Nanobody design against a DUF2511 domain-containing protein

A tryptophan set in a loop is the most distinctive residue of this site, which also takes in short helices bearing a phenylalanine, an arginine and an aspartate. The target is a DUF2511 domain-containing protein from Gammaproteobacteria, possibly just one domain of it, and the binder is a nanobody. All structures and binding outcomes here were computed, not measured.

Target sequence: MNIRTTLIVVILFALSGCGQSSSSGLEVSKGEFGESWPFTVESGVVDCVDGQAAIFKTGGTSYQLNGFARSSGYAPIDPIWRENPEIPGVRVNIGSMIDLALEQC

Starting nanobody: QVQLQESGGGLVQAGDSLRLSCAASGRTFSLYDMGWFRQAPGKEREFVAGIEAIDGSTHYADFVKGRFTISRDNVKNTVYLQMNSLKPEDTAVYYCAASRVDFESLLTGSNAYWGQGTQVTVSS

The two are predicted to dock like this:
Amino acid sequence: MNIRTTLIVVILFALSGCGQSSSSGLEVSKGEFGESWPFTVESGVVDCVDGQAAIFKTGGTSYQLNGFARSSGYAPIDPIWRENPEIPGVRVNIGSMIDLALEQC
Amino acid sequence: QVQLQESGGGLVQAGDSLRLSCAASGRTFSLYDMGWFRQAPGKEREFVAGIEAIDGSTHYADFVKGRFTISRDNVKNTVYLQMNSLKPEDTAVYYCAASRVDFESLLTGSNAYWGQGTQVTVSS
Repeated sequence: MNIRTTLIVVILFALSGCGQSSSSGLEVSKGEFGESWPFTVESGVVDCVDGQAAIFKTGGTSYQLNGFARSSGYAPIDPIWRENPEIPGVRVNIGSMIDLALEQC
Repeated sequence: QVQLQESGGGLVQAGDSLRLSCAASGRTFSLYDMGWFRQAPGKEREFVAGIEAIDGSTHYADFVKGRFTISRDNVKNTVYLQMNSLKPEDTAVYYCAASRVDFESLLTGSNAYWGQGTQVTVSS
């Protein structure tokens, strides 16, 4: 029996059971939010994990939005957190994205 | 969004105790770091006490010196500030604050929700 065949079956089974997970989270995009969009990427999914961790998923990476996500080991948001173009060192407010993520709890 | 309403302020004498309450409305209160700030006339708003959502850790400004205690009740969606041994220097408007980002954001007031404030006046 091929280990690759077993892994494929396990992956397909997980994906078959994951129809549940594809409905998880809320798609968000720069087009919807305009100047209030806080990320350097154009879109992604906000979600809530374990009832408390707010995350933003884009490009195969899950980024932290709040302290619960940070303590759970999700990637730092800093590399994709857009800076205020008028005030150096100040980041665009991400509060609305956190609120949307927490609504997915 | 969370909306915050402080209560429990008033006029007391030096040495008295007072308990402030901050009722929160909105979803997921238990996920917010909570804090108290104050602003005396002619002064900048300053941090008084905070309590982290993640583990309930409490933090106090140095001037508190063990006189104040912050606590929270996630069932009632309320945060409290028990103030003992009040001094005239404690006279200020006290504000409740909440942050959904992290505790550092609460300390700076960045990305925070604010209540309307409650006046505390301590006479000598």

Numbering runs sequentially along each chain rather than by an antibody scheme. Each mutant was made from the best design so far, the current lead, and compared with it.

The first mutant carried L31V in CDR1, where the binder's leucine lay against the target's Gln52, Phe68 and Leu102. Predicted affinity was lower, and the model could not place the nanobody reliably. Valine's branching close to the backbone may have suited the loop poorly.

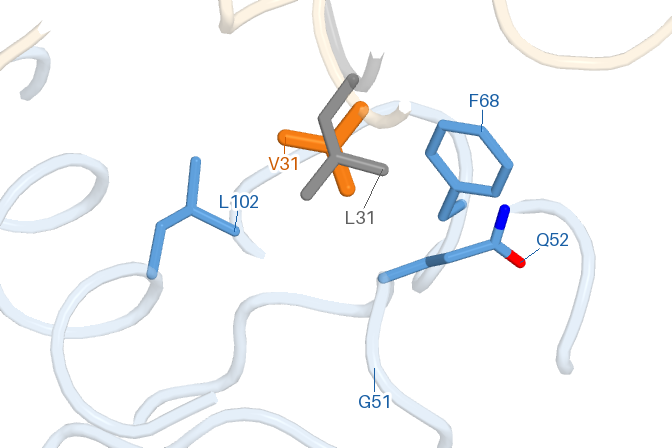
L31V near the target's Gln52, Phe68 and Leu102, with the old side chain gray, the new one orange and target residues blue. Dashes in these pictures mark polar contacts in a single prediction; the text follows the consensus of the predictions, so the two can differ.

Y32Q replaced a tyrosine that only grazed the target's Asp99. By the model, this mutant was more likely to bind, and it became the current lead. The glutamine made no lasting contact, but the binder's Thr28 now met the target's Leu102, so removing the ring perhaps let CDR1 settle differently.

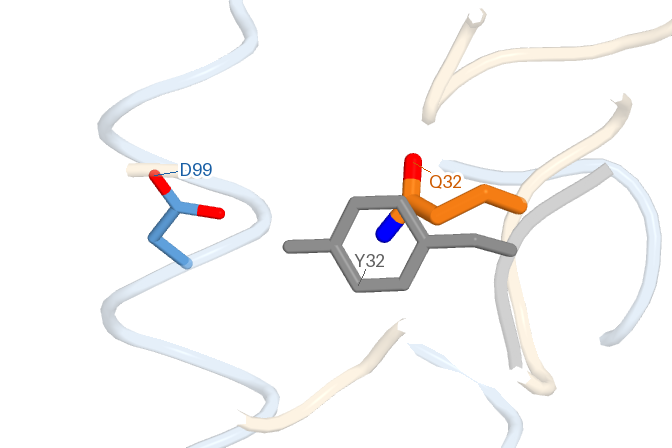
Y32Q beside the target's Asp99.

In CDR3, D102S removed an aspartate that rested against the target's Arg70 in a salt bridge. Predicted affinity fell, and no dependable pose emerged. Neutral serine cannot form that ion pair, which this lead apparently relied on.

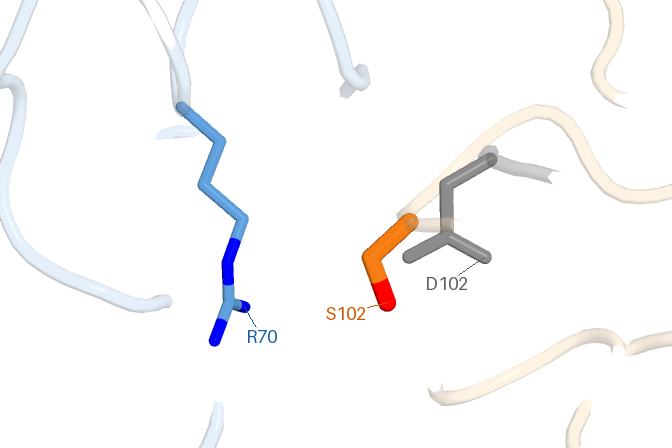
D102S beside the target's Arg70.

S105I altered a CDR3 serine with no consistent target contact. Predicted affinity was about the same, and the change was set aside. Isoleucine reached the target's Trp81, but the binder's Arg100 lost its hydrogen bond to the Gly95 backbone and its packing against Asp99, possibly cancelling the gain.

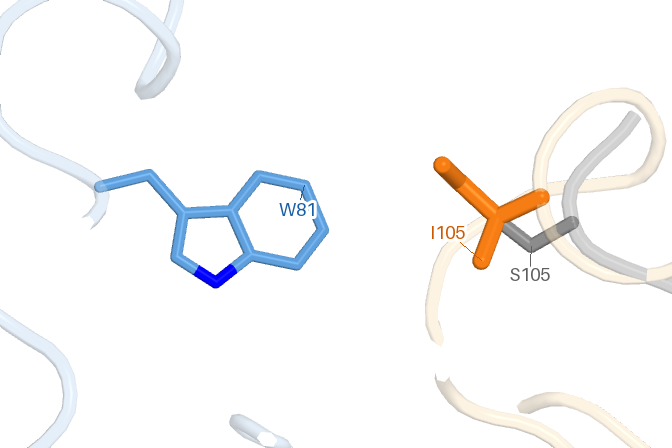
S105I beside the target's Trp81.

I54L and R100S were tried together. The binder's Ile54, in CDR2, touched the target's Phe68, while Arg100 lay along Gly95, Ile98 and Asp99, hydrogen-bonding to the Gly95 backbone and pairing with the Asp99 charge. The model judged the mutant less likely to bind and found no convincing pose. Serine lacks arginine's reach and charge, a plausible cause, though neither change was tested alone.

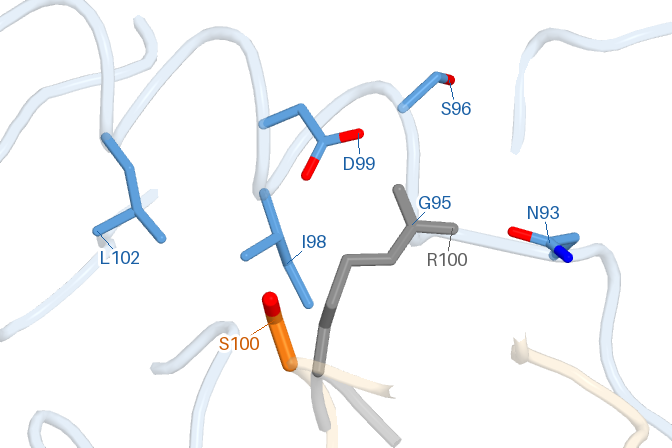
R100S near the target's Gly95, Ile98 and Asp99.

R27Y and L31H replaced an arginine that brushed the target's Glu103 and the leucine against Gln52, Phe68 and Leu102. Predicted affinity was far lower, with no reliable pose. Lost charge attraction or a poorly fitting ring at either position could have been responsible.

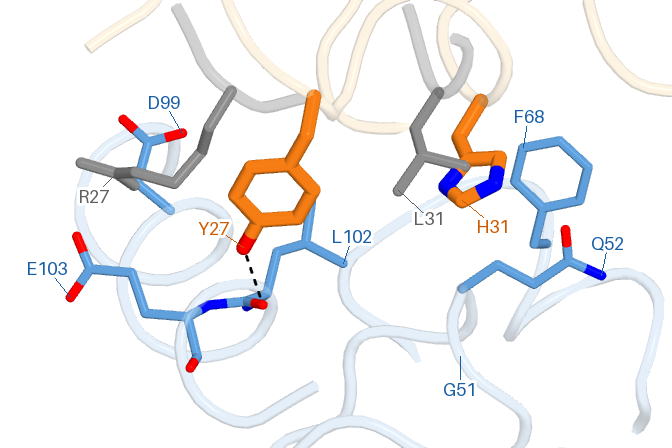
L31H and R27Y near the target's Gln52, Phe68, Leu102 and Glu103.

L31Q and I54V changed that same leucine and the isoleucine on the target's Phe68. The pair raised predicted affinity and was carried forward. Gln31 only skimmed Phe68 and Leu102, whereas Val54 nestled against Gly67, Phe68 and Ser71. In CDR3, Arg100 gained a backbone hydrogen bond with the target's Gly67, Val101 reached Trp81, and Asp102 bonded to Gln64. The binder's Thr28 left Leu102, and Arg100 stopped packing against Gly95 and Asp99. The nanobody seemed to have reseated itself, though neither change could be credited separately.

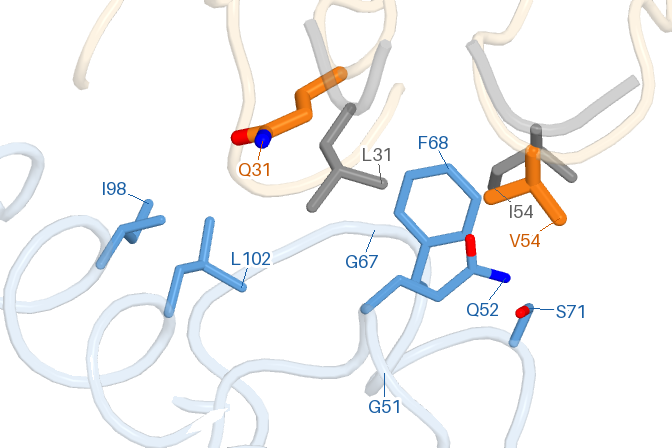
L31Q and I54V near the target's Gly67, Phe68, Ser71 and Leu102.

S105D and S110Y replaced two CDR3 serines that both touched the target's Trp81 in this lead. Ser110 also lay against the target's Arg91 and hydrogen-bonded to its backbone. The mutant was much less likely to bind, by the model, and had no trustworthy pose. A charge against the tryptophan ring, a bulky tyrosine in a serine's place, or both may have been to blame.

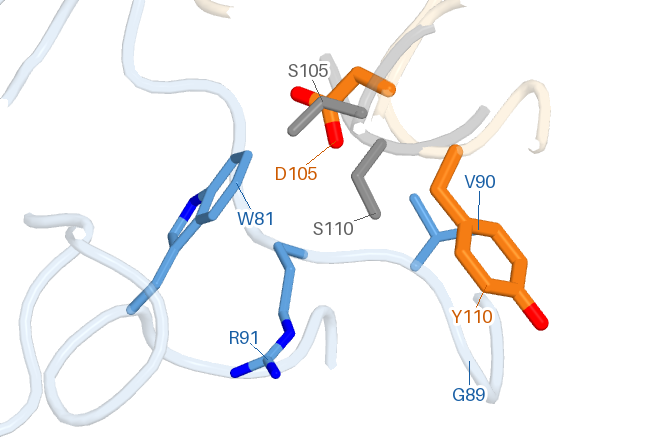
S110Y and S105D laid onto the earlier design's pose, near the target's Trp81, Gly89, Val90 and Arg91.

Y113L removed a CDR3 tyrosine that hydrogen-bonded to the target's Asn93. Predicted affinity dropped. Leucine held no regular contact, and the cost could have come from the missing bond or from how leucine itself sat in the loop.

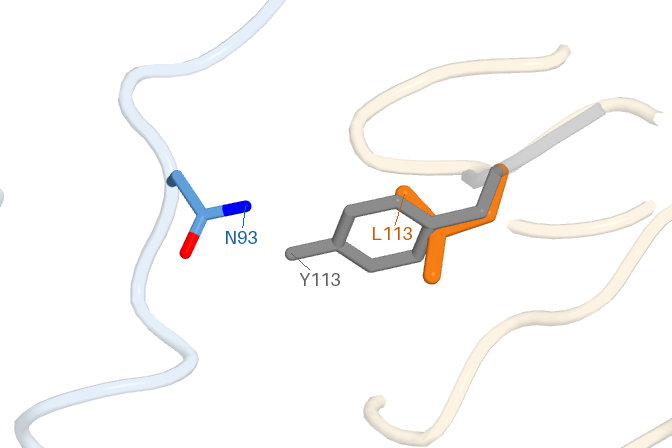
Y113L beside the target's Asn93.

N111Y changed an asparagine that fitted against the target's Trp81 and Asn93, with hydrogen bonds to Asn93 and the Ile94 backbone. Predicted affinity fell sharply, and the model settled on no clear pose. The ring was probably too large for a spot where a compact amide had both packed and bonded.

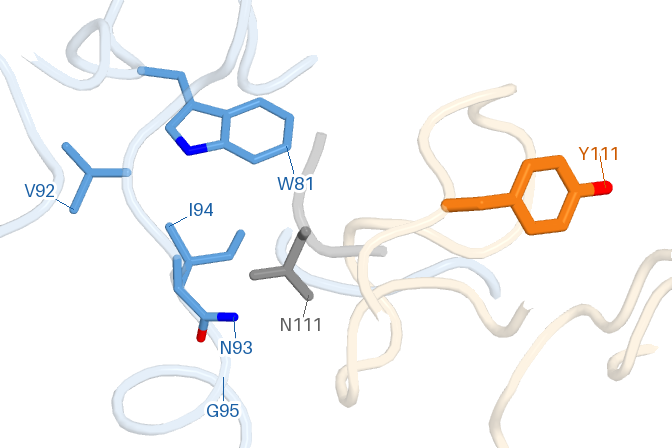
N111Y laid onto the earlier design's pose, near the target's Trp81, Asn93 and Ile94.

Y113K put lysine in place of the tyrosine bonded to the target's Asn93. The model rated it less likely to bind. Lysine found no steady partner, and the binder's Asn111 traded its bond to Asn93 for one to the Arg91 backbone. As with leucine, the new side chain may itself have disturbed the loop.

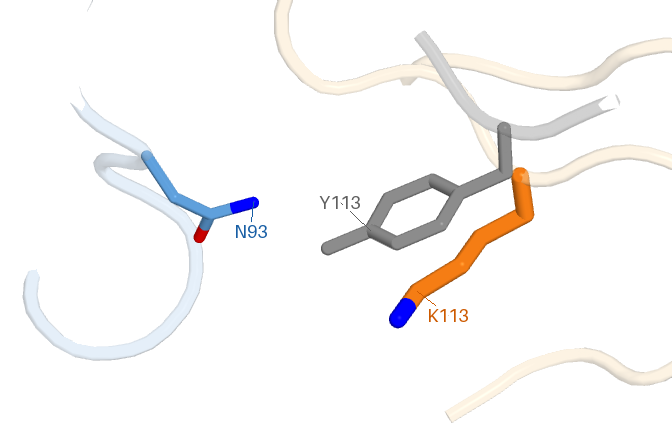
Y113K beside the target's Asn93.

S99T added a methyl group to a CDR3 serine that had no stable contact with the target. Predicted affinity was higher, making this the current lead. Threonine made no stable contact either, so the interface did not explain the gain; it may have steadied the loop.

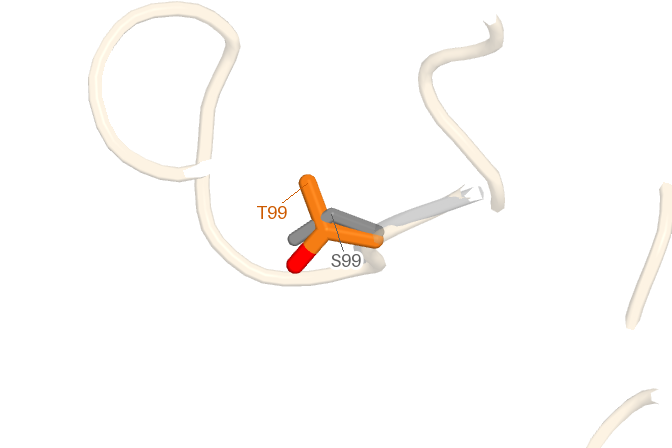
S99T, with no target residue close enough to be drawn.

S105G and S110D again replaced the serines on the target's Trp81, including the one bonded to the Arg91 backbone. By the model, binding became far less likely. Glycine lost touch with the target, and aspartate barely reached Gly89 and Val90. The binder's Ala53 met Phe68 and Asp102 was no longer close to the like-charged Asp78, while Asn111 exchanged bonds to Asn93 and the Gly95 backbone for one to the Arg91 backbone. Leaving Trp81 less covered and putting a charge near nonpolar residues were both plausible costs.

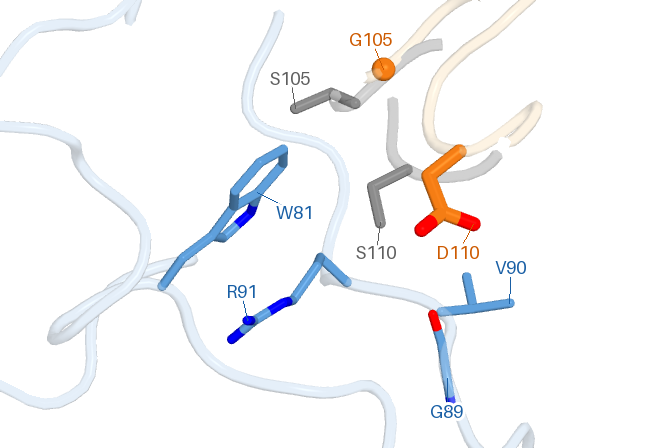
S105G and S110D near the target's Trp81, Gly89, Val90 and Arg91.

S105I and S110L took the same serines, against the target's Trp81 and Arg91, to aliphatic side chains. Predicted affinity rose, and both changes were kept. Ile105 lay on Trp81, and Leu110 on Gly89 and Val90. The binder's Asn111 gave up its bonds to Asn93 and the Ile94 backbone to pack against Arg91 and bond to its backbone. Ala53 again met Phe68, and Asp102 again lost its proximity to Asp78, but those shifts had also appeared in the previous mutant. Nonpolar cover for the target's loop was therefore the likelier benefit. S105I alone had been neutral in an earlier lead, which hinted at Leu110 or the combination.

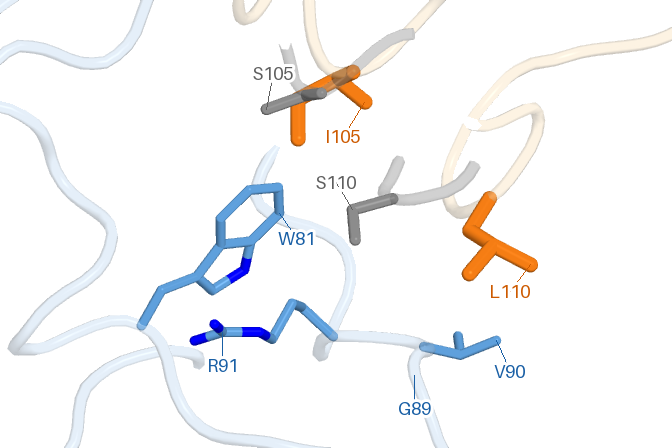
S105I and S110L near the target's Trp81, Gly89, Val90 and Arg91.

D102S was then repeated, with the aspartate now only just touching the target's Arg70. This time the model found the mutant more likely to bind, and it became the current lead. Serine lightly touched Gln64, Gly67 and Arg70, and the backbone of the binder's Val101 gained a hydrogen bond to Gln64. With the salt bridge already gone, the charge presumably had little left to offer, and a smaller residue may have let the backbone approach.

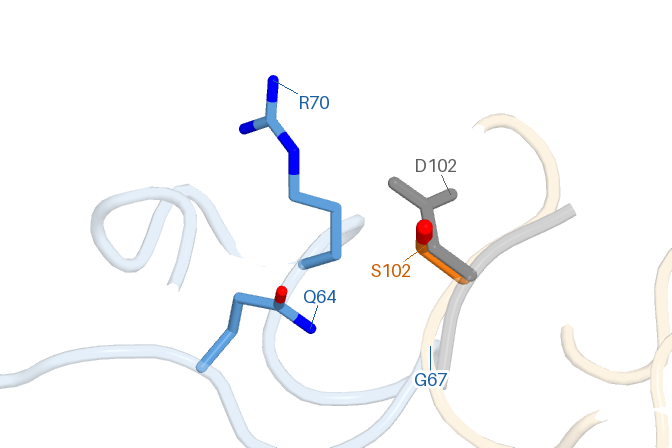
D102S near the target's Gln64, Gly67 and Arg70.

Y113A cut the tyrosine bonded to the target's Asn93 down to a methyl group. Predicted affinity was essentially unchanged, and the current lead kept its tyrosine. Alanine made no persistent contact, so the bond looked dispensable here. The earlier losses with leucine and lysine may have reflected those side chains or that earlier lead.

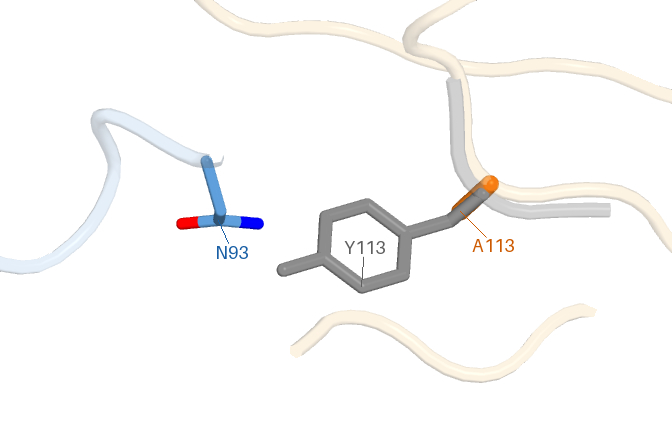
Y113A beside the target's Asn93.

L110Y and Y113P replaced the leucine on the target's Gly89 and Val90 and the tyrosine bonded to Asn93. The result was a far lower predicted affinity. Tyr110 kept only Val90, and proline had no steady contact. Given the alanine result, a poorly fitting ring or a proline-distorted backbone seemed likelier causes than the lost bond.

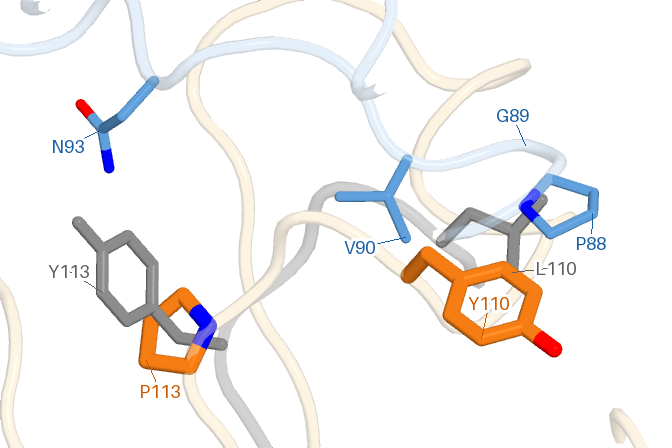
L110Y and Y113P near the target's Gly89, Val90 and Asn93.

The best design overall carried L31Q, Y32Q, I54V, S99T, D102S, S105I and S110L. Its predicted affinity was far higher than that of the starting nanobody, and its interface was modelled with confidence.

Final nanobody: QVQLQESGGGLVQAGDSLRLSCAASGRTFSQQDMGWFRQAPGKEREFVAGIEAVDGSTHYADFVKGRFTISRDNVKNTVYLQMNSLKPEDTAVYYCAATRVSFEILLTGLNAYWGQGTQVTVSS

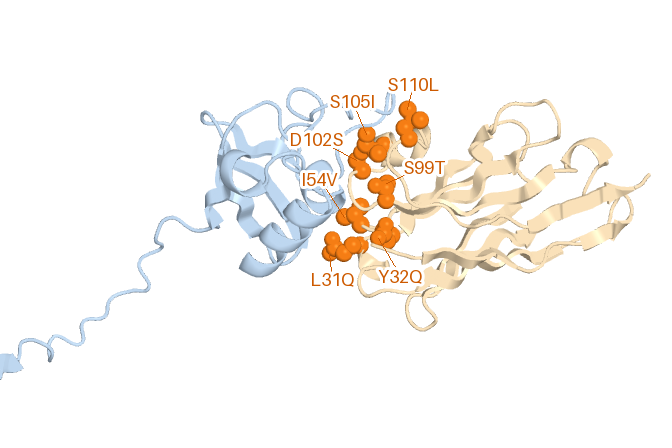
The final complex, with the target pale blue, the binder pale orange and side chains that differ from the start as orange spheres.

The predictions favored an interface carried mainly by CDR3, with nonpolar cover for the target's Trp81 loop. The binder's Val101, Ile105 and Asn111 gathered on Trp81, and Leu110 covered Gly89 and Val90. Position 111 suited a compact amide able to bond to the target's backbone. Arginine at 100 supplied reach along Ile98 and a salt bridge to Asp99, while the backbone at 100 and 101 bonded to Gly67. In CDR2, the small nonpolar Ala53 and Val54 met the target's Phe68.

The model also preferred glutamine at binder position 32, glutamine at 31 alongside Val54, and threonine at 99, despite little direct contact. Position 102 favored aspartate while it paired with the target's Arg70 and serine once it did not. The predictions argued against valine at 31, tyrosine at 111, and leucine or lysine at 113. On the evidence of paired changes only, they also discouraged serine at 100, aspartate or glycine at 105, aspartate or tyrosine at 110, and proline at 113.